# A helical minibinder on the face of a cupin protein

The binder covered a patch of β-strands and an adjoining proline-containing loop on its target, a cupin domain-containing protein from Gammaproteobacteria. Nonpolar side chains lay among charged ones on this surface, and the 94-residue binder met it with helices 2 and 3.

Target sequence: MTVIIKRQATPEEQQASQHWALWESGETDRFAYQYDQDVQFVVQSGEAVIHSPGNPPVAIAAGNHVTIRKGVDGLWAIRTPVVNRYQYL

Starting binder: HRLNRRRFEELIRLLEEAADRLEDPRNREIAEQSIAEIERLYEQINEAPEPDYEARRDLIDIHEALKGFLAIMLGPEGAELIRRIEEAIRRLRQ

This is the structural model for those sequences.
């Protein structure tokens, strides 16, 4: 079962995501985060790789829509500063 | 637009050597999953009828993230192996 799902955001999702909460990595280049809810986000800018034990790493970049399932222990490696618009599901 | 097979195989060998040095099983799993994804992207790029710029970007990002992870986890004792990995990445991109 795929627990981190990356694809291109549709034009509709890009537009809808402008109402979602904003998150910025700033100058942080690595961090861990445990997801206790399903989340979706559209990457506004930047590039990162999300590692999680037992799963392939997922590279993300501007224009991607990403869903992360509850239960993922994510380790983020920020390649260039990231800005996301996100919404818990 | 194809990636050189011999240079890719050398990079994989070095990454696997670095992963084998990791003592923590969770860290080894992260490294091995990254290597497997790098191999899948290599095949995707070389089989594509047209240049796959997204796969190439993803491959670069995952290579660099894995190198950074390995550098942190192996510490100074791993520095020479990390240097060899850096050189292998450069050669693959030529």
């Amino acid at each position: 079962m795929t627990v981190i799902i990356k694809r291109q955001a549709t034009p509709e999702e890009q537009q809808a995501s402008q109402h979602w909460a904003l998150w910025e990595s700033g100058e942080t280049d690595r961090f861990a985060y445990q997801y206790d809810q399903d989340v979706q986000f559209v990457v506004q800018s930047g590039e990162a790789v999300i590692h999680s034990p037992g799963n392939p790493p997922v590279a993300i970049a501007a224009g991607n829509h990403v869903t992360i399932r509850k239960g993922v222990d994510g380790l983020w490696a920020i390649r260039t500063p990231v800005v996301n618009r996100y919404q818990y599901l | 637009h194809r990636l050189n097979r011999r240079r890719f195989e050398e990079l994989i060998r070095l990454l696997e050597e670095a992963a084998d040095r990791l003592e923590d099983p969770r860290n080894r799993e992260i490294a091995e999953q990254s290597i497997a994804e790098i191999e899948r992207l290599y095949e995707q790029i070389n089989e594509a009828p047209e240049p796959d710029y997204e796969a190439r970007r993803d491959l670069i990002d995952i290579h660099e993230a894995l190198k950074g992870f390995l550098a942190i986890m192996l510490g100074p004792e791993g520095a020479e192996l990390i240097r060899r990995i850096e050189e292998a990445i450069r050669r693959l991109r030529q």

All structures and outcomes were computed rather than measured. Each candidate made its swaps in the binder, starting from the best design so far.

## 1. Positions 26 and 62

Valine stood in place of Arg26 in helix 2, and tyrosine in place of Ile62 in helix 3. The arginine had touched target Pro53, and the isoleucine target Val49, Pro57 and Ala59. For predicted binding, the pair was highly detrimental. No reliable binding arrangement emerged, and neither swap could be blamed alone.

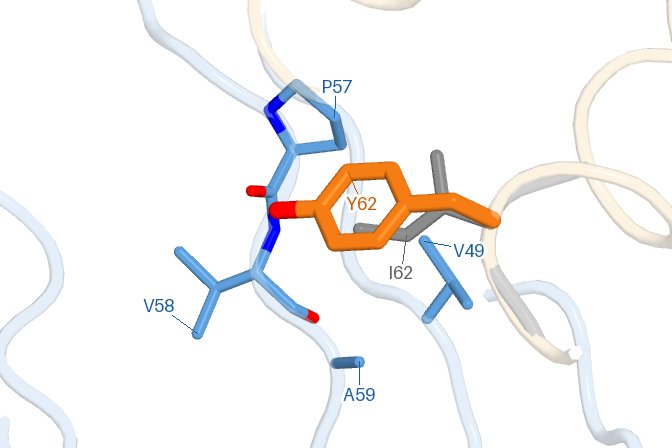
Tyrosine (orange) in place of Ile62 (gray) is overlaid on the earlier pose beside target Val49, Pro57 and Ala59 (blue). These views use one predicted model apiece and draw its polar contacts as dashes; the description keeps to bonds found in a majority of the models.

## 2. Position 64

This candidate had valine in place of Glu64, which had leaned from helix 3 against target Arg79. Its modelled interaction was far weaker than that of the starting design. Valine only grazed Arg79, and binder Asp61 lost its packing there. The arginine probably needed a longer, acidic partner.

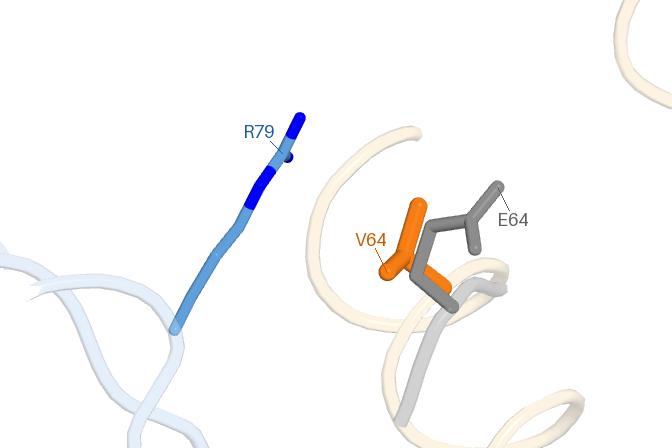
Valine in place of Glu64 is shown with target Arg79.

## 3. Positions 57 and 65

Helix 3 received isoleucine in place of Arg57, which had touched target Glu47 and Ala61, and leucine in place of Ala65, which had rested on target Val49. Following these swaps, the binder was predicted to bind much more weakly. Its placement became uncertain; crowding at position 65, loss of the arginine, or both may have contributed.

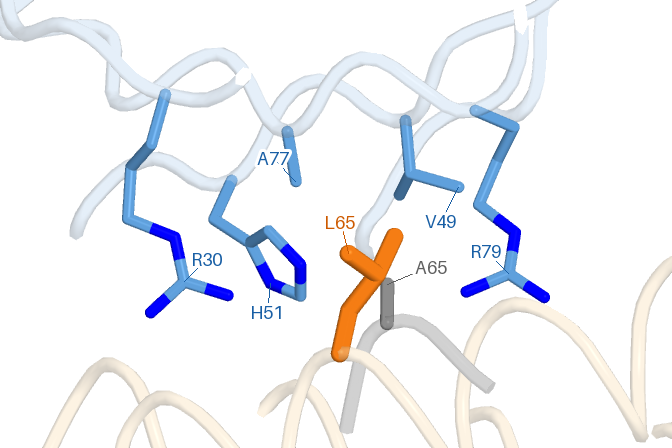
Leucine in place of Ala65 appears with target Val49, His51 and Ala77.

## 4. Positions 61 and 69

Glutamate stood in place of Asp61, and tyrosine in place of Phe69, both in helix 3. The aspartate had lain near target Glu47 and Arg79, the phenylalanine against target Leu75. The combination was very harmful to computed binding and gave no dependable complex. Glutamate kept a negative charge and tyrosine added a polar hydroxyl, but their effects could not be separated.

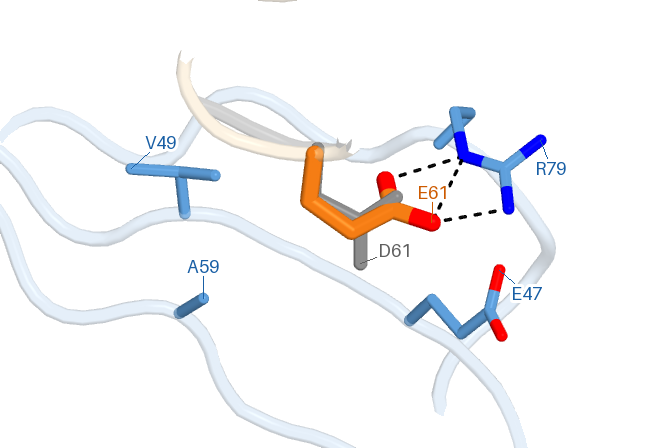
Glutamate in place of Asp61 is shown with target Glu47 and Arg79.

## 5. Position 72

Aspartate went in place of Ile72, a helix 3 residue lying against target Arg30. Carrying it, the binder formed a stronger predicted interaction than the starting design. Asp72 made a salt bridge with Arg30, whose charge a carboxylate presumably suited better than a hydrocarbon did. The swap was carried forward.

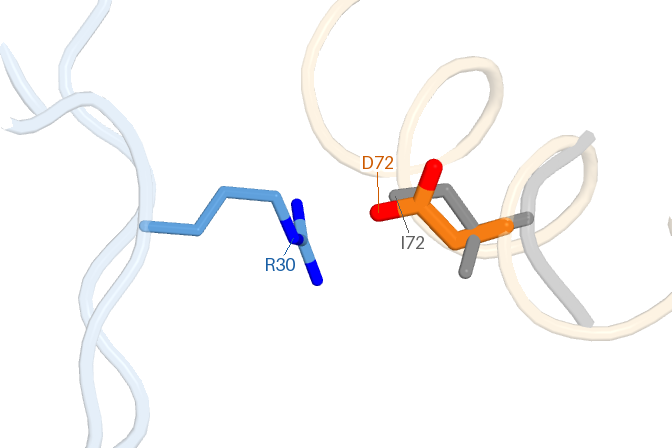
Aspartate in place of Ile72 appears with target Arg30.

## 6. Position 62

Phenylalanine stood in place of Ile62, which had nestled among target Val49, Pro57 and Ala59. Afterwards, the binder was expected to bind far more weakly. It could not be placed reliably, suggesting that this nonpolar patch had little room for a ring.

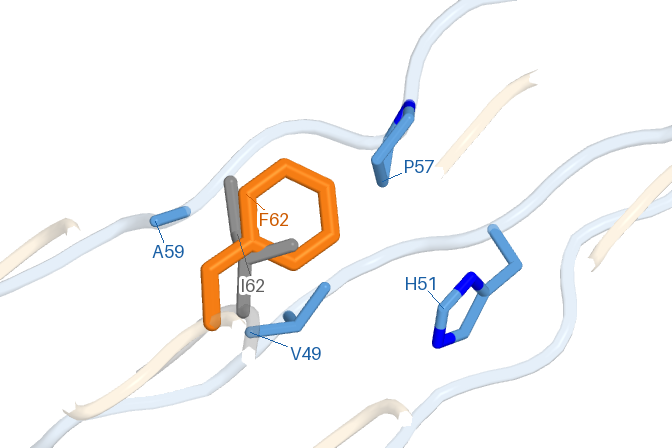
Phenylalanine in place of Ile62 is overlaid on the earlier pose beside target Val49, Pro57 and Ala59.

## 7. Position 58

Helix 3 received leucine in place of Asp58, which had formed a salt bridge with target Lys6 and touched target Ala59. For modelled binding, the swap was severely detrimental. No trustworthy arrangement remained, plausibly because leucine could not pair with the lysine's charge.

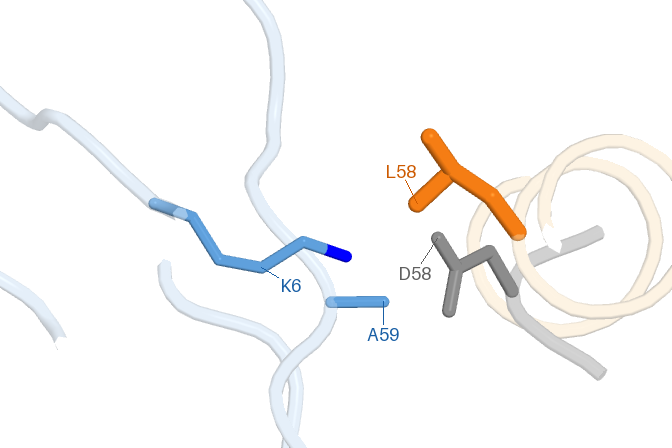
Leucine in place of Asp58 is shown with target Lys6 and Ala59.

## 8. Position 62

This candidate had tryptophan in place of Ile62, the partner of target Val49, Pro57 and Ala59. Its computed interaction was far weaker than that of the best design so far. The binder docked differently, with Trp62 on target Pro53 and Asp73. The indole was probably too large for the original site.

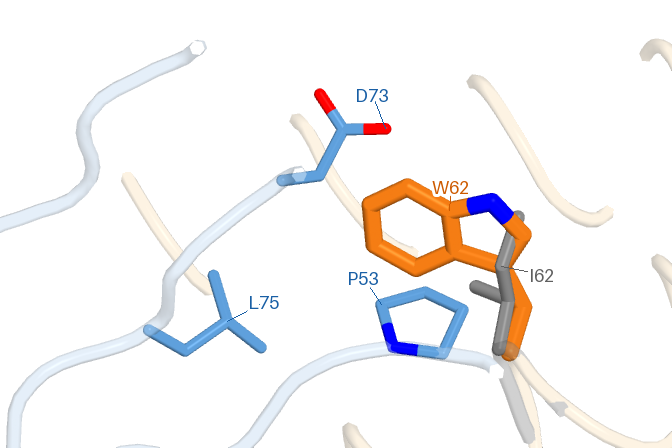
Tryptophan in place of Ile62 appears with target Pro53, Asp73 and Leu75, with the old binder laid onto the new pose.

## 9. Position 57

Alanine went in place of Arg57, which had reached target Glu47 and Ala61. Following this swap, the binder was predicted to bind more weakly. Ala57 made no lasting contact, and a salt bridge between binder Arg26 and target Asp73 also disappeared. A methyl group was apparently too short to span the gap.

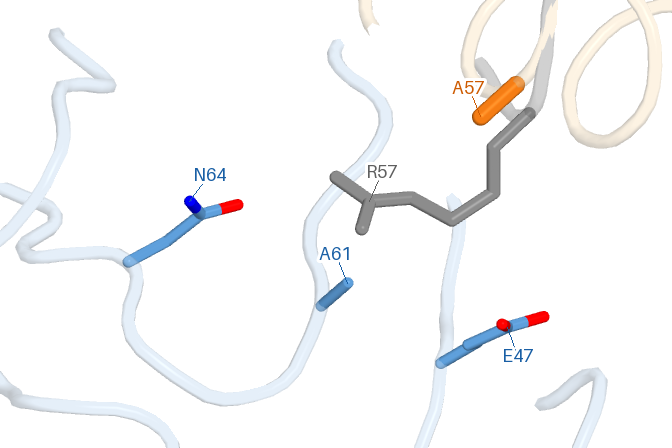
Alanine in place of Arg57 is shown with target Glu47, Ala61 and Asn64.

## 10. Position 34

Helix 2 received threonine in place of Ser34, which had hydrogen-bonded to target His51. For predicted binding, this was highly detrimental, and the binder's position became uncertain. Threonine retained a hydroxyl, so its extra methyl may have crowded the site or misdirected the bond.

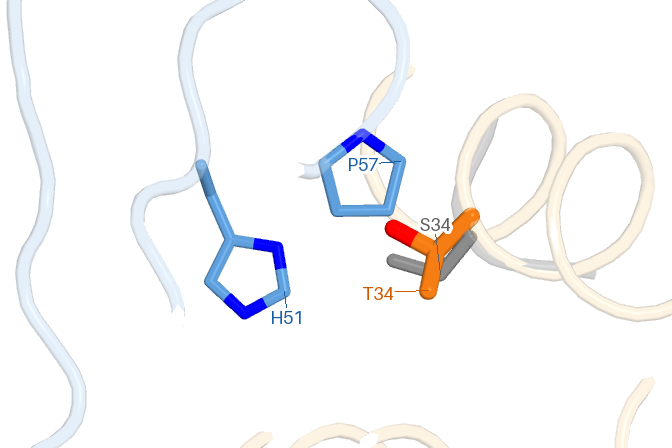
Threonine in place of Ser34 is overlaid on the earlier pose beside target His51 and Pro57.

## 11. Positions 62 and 69

Leucine stood in place of Ile62, which had touched target Val49, Pro57 and Ala59, and aspartate in place of Phe69, then against target Arg30 and Leu75. Carrying both, the binder formed a much weaker modelled interaction.

Leu62 kept the same partners, but Asp69 merely brushed target Arg30 and Ala77. The binder shifted: its Arg26 left target Pro53 and Asp73, and its Glu29 lost a hydrogen bond to target Gly54. Lost aromatic packing was a plausible cause, although neither swap was tested alone.

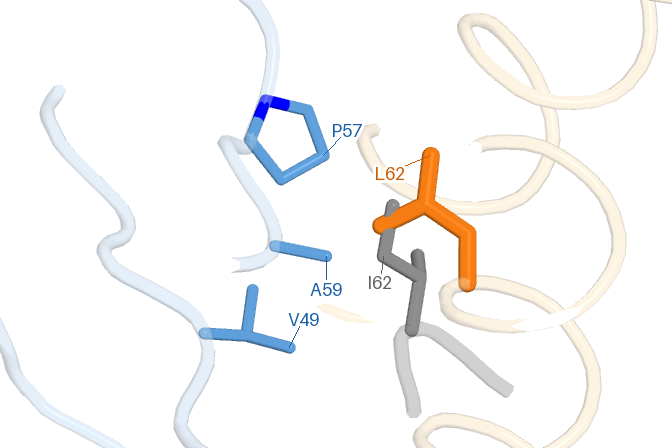
Leucine in place of Ile62 appears with target Val49, Pro57 and Ala59.

## 12. Position 58

Tryptophan went in place of Asp58, which had paired with target Lys6 and touched target Ala59. The binder was then expected to bind far more weakly. No credible complex formed and, as with leucine, the missing salt bridge was a likely reason, perhaps compounded by bulk.

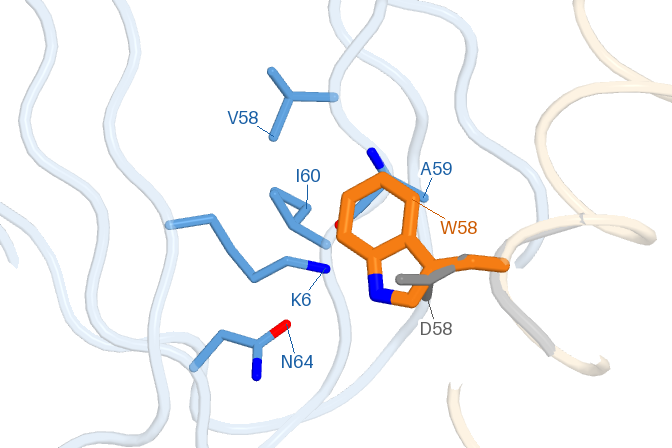
Tryptophan in place of Asp58 is overlaid on the earlier pose beside target Lys6 and Ala59.

## 13. Position 61

Leucine stood in place of Asp61, which by then formed a salt bridge with target Arg79 but pressed against the like-charged target Glu47. For computed binding, the swap was beneficial. Leu61 packed against both residues and target Ala59. Relief of repulsion and added nonpolar contact probably outweighed the lost bridge. The swap was kept.

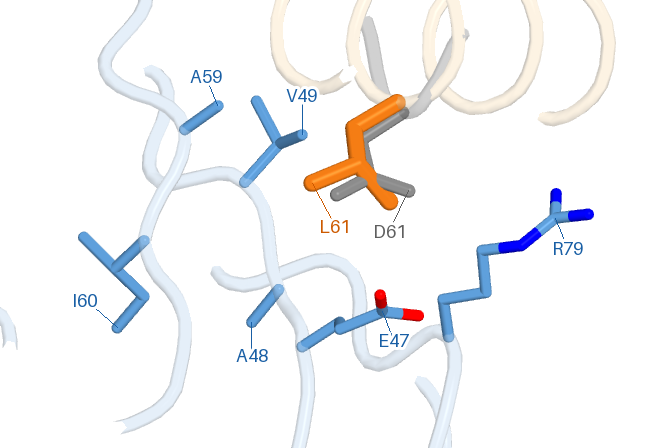
Leucine in place of Asp61 is shown with target Glu47, Ala59 and Arg79.

## 14. Positions 37 and 57

This candidate had isoleucine in place of Glu37, which had touched target Pro57 from helix 2, and methionine in place of Arg57, which had touched target Ala61. Its predicted interaction was far weaker than that of the best design so far. With no reliable arrangement to inspect, the contacts offered no explanation.

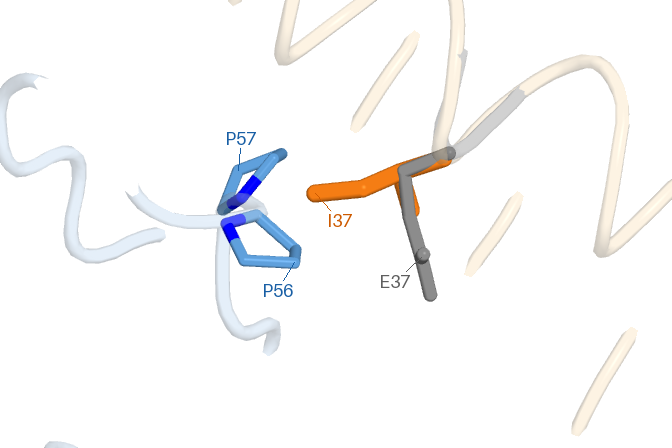
Isoleucine in place of Glu37 is overlaid on the earlier pose beside target Pro56 and Pro57.

## 15. Position 15

Helix 1 received phenylalanine in place of Leu15, which had no persistent contact with the target. Following this swap, the binder was predicted to bind about as strongly as before. Phe15 likewise stayed off the interface, probably explaining the result, and was not kept.

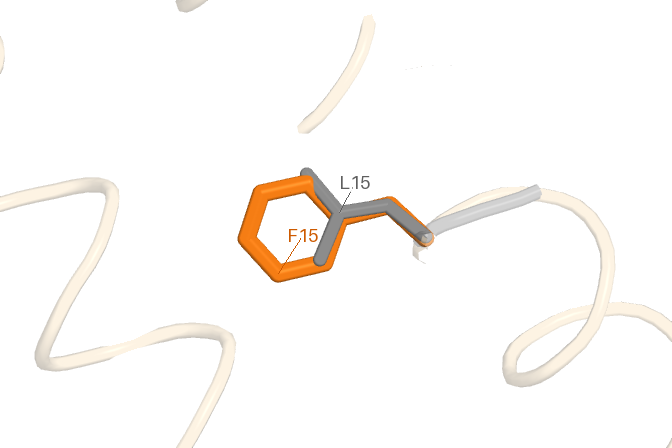
Phenylalanine in place of Leu15 is shown with no target residue near enough to draw.

## 16. Position 33

Lysine went in place of Gln33, a helix 2 residue resting on target Gly54 and Asn55. For modelled binding, the swap was essentially neutral. Lys33 kept both contacts, while binder Asp72 gained packing against target Arg30. The loop seemed indifferent to the added charge, and glutamine stayed.

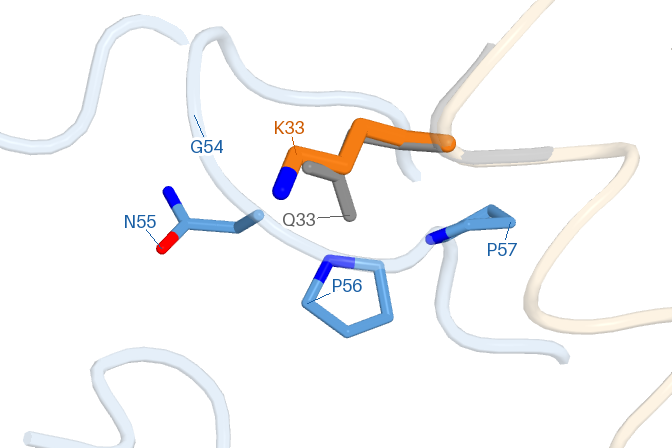
Lysine in place of Gln33 appears with target Gly54 and Asn55.

## 17. Positions 29 and 60

Serine stood in place of Glu29 in helix 2, and phenylalanine in place of Ile60 in helix 3. The glutamate had touched target Pro53 and Gly54, hydrogen-bonding to the latter's backbone; the isoleucine had no regular target partner. Carrying both swaps, the binder formed a stronger predicted interaction than the best design so far.

Ser29 kept the backbone bond, binder Ile30 gained contact with target Pro53, and Phe60 remained off the interface. Serine may have let the loop settle closer, or phenylalanine may have adjusted the helical bundle. Neither was isolated, and both were carried forward.

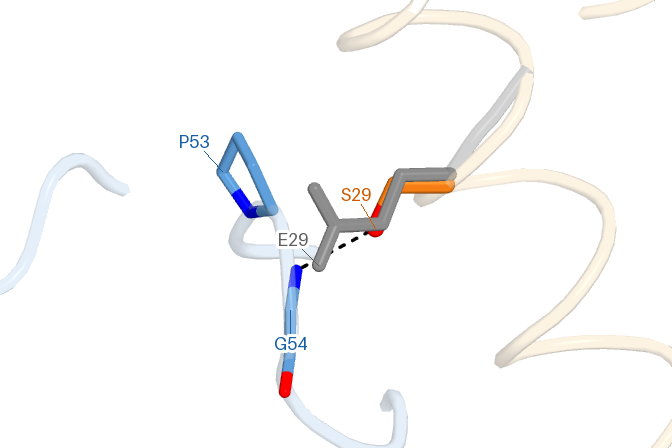
Serine in place of Glu29 is shown with target Pro53 and Gly54.

## 18. Position 33

Tyrosine went in place of Gln33, still against target Gly54 and Asn55. Afterwards, the binder was expected to bind about as strongly as before. Tyr33 kept those contacts, reached target Pro56 and hydrogen-bonded to the Gly54 backbone. The contacts did not explain why these additions brought no gain, and the swap was set aside.

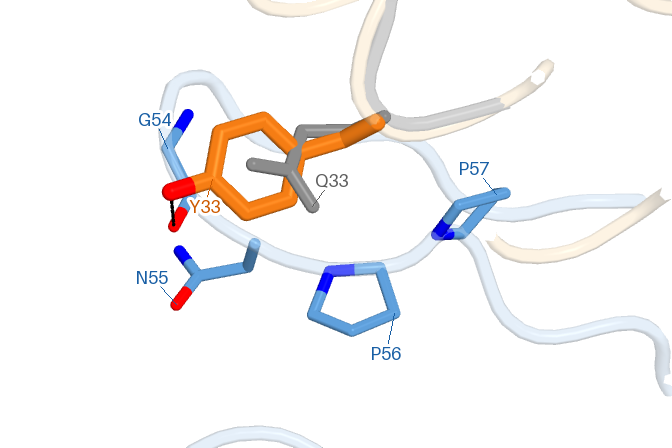
Tyrosine in place of Gln33 appears with target Gly54, Asn55 and Pro56.

## 19. Positions 30 and 57

Threonine stood in place of Ile30, which had touched target His51 and Pro53 from helix 2, and leucine in place of Arg57. The arginine, though near the like-charged target Lys6, had touched target Ala61 and hydrogen-bonded to target Asn64. For predicted binding, the pair was highly detrimental.

Thr30 only skimmed target His51, and Leu57 target Glu47 and Ala61. Binder Glu37 gained contact with target Pro56, but binder Arg26, Ser29 and Ser34 lost their polar links to target Asp73, Gly54 and His51. Smaller side chains on both helices may have loosened the whole interface.

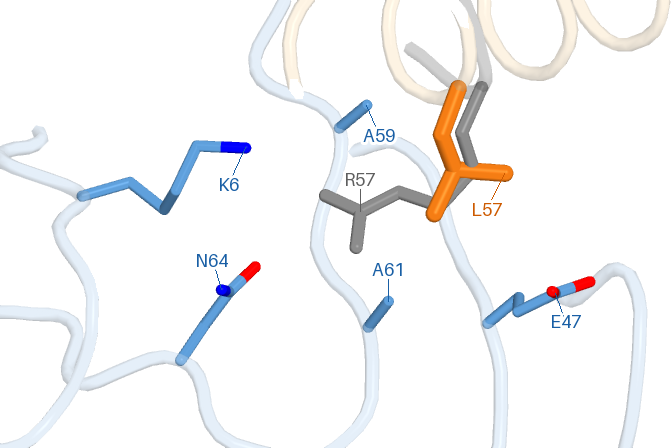
Leucine in place of Arg57 is shown with target Glu47, Ala61 and Asn64.

## What the predictions favored

Candidate 17 was the best overall, with far stronger predicted binding than the start. It carried Ser29, Phe60, Leu61 and Asp72.

Final binder: HRLNRRRFEELIRLLEEAADRLEDPRNRSIAEQSIAEIERLYEQINEAPEPDYEARRDLFLIHEALKGFLADMLGPEGAELIRRIEEAIRRLRQ

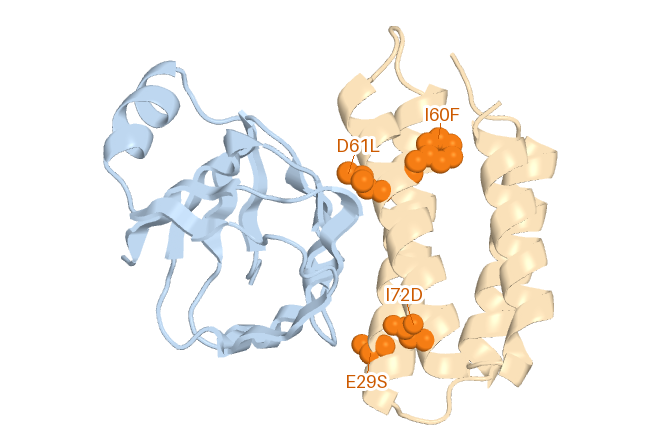
The final complex is shown with the target pale blue, the binder pale orange and the side chains that differ from the start as orange spheres.

On binder helix 3, the predictions favored closely fitted nonpolar residues: Ile62 on target Val49, Pro57 and Ala59, and leucine rather than an acid at position 61, beside target Glu47. Small Ala65 and aromatic Phe69 completed the binder's patch, though they were varied only in pairs. Around it, acids at binder positions 58, 64 and 72 matched target Lys6, Arg79 and Arg30, while the binder's long Arg57 reached target Ala61 and Asn64.

On helix 2, the favored design set small Ser34 against target His51 and held the target loop with Arg26, Ser29 and Ile30; position 33 tolerated variety. The predictions argued against aromatic rings at binder position 62, nonpolar replacements at 58 or 64, shortening Arg57, and branching at 34.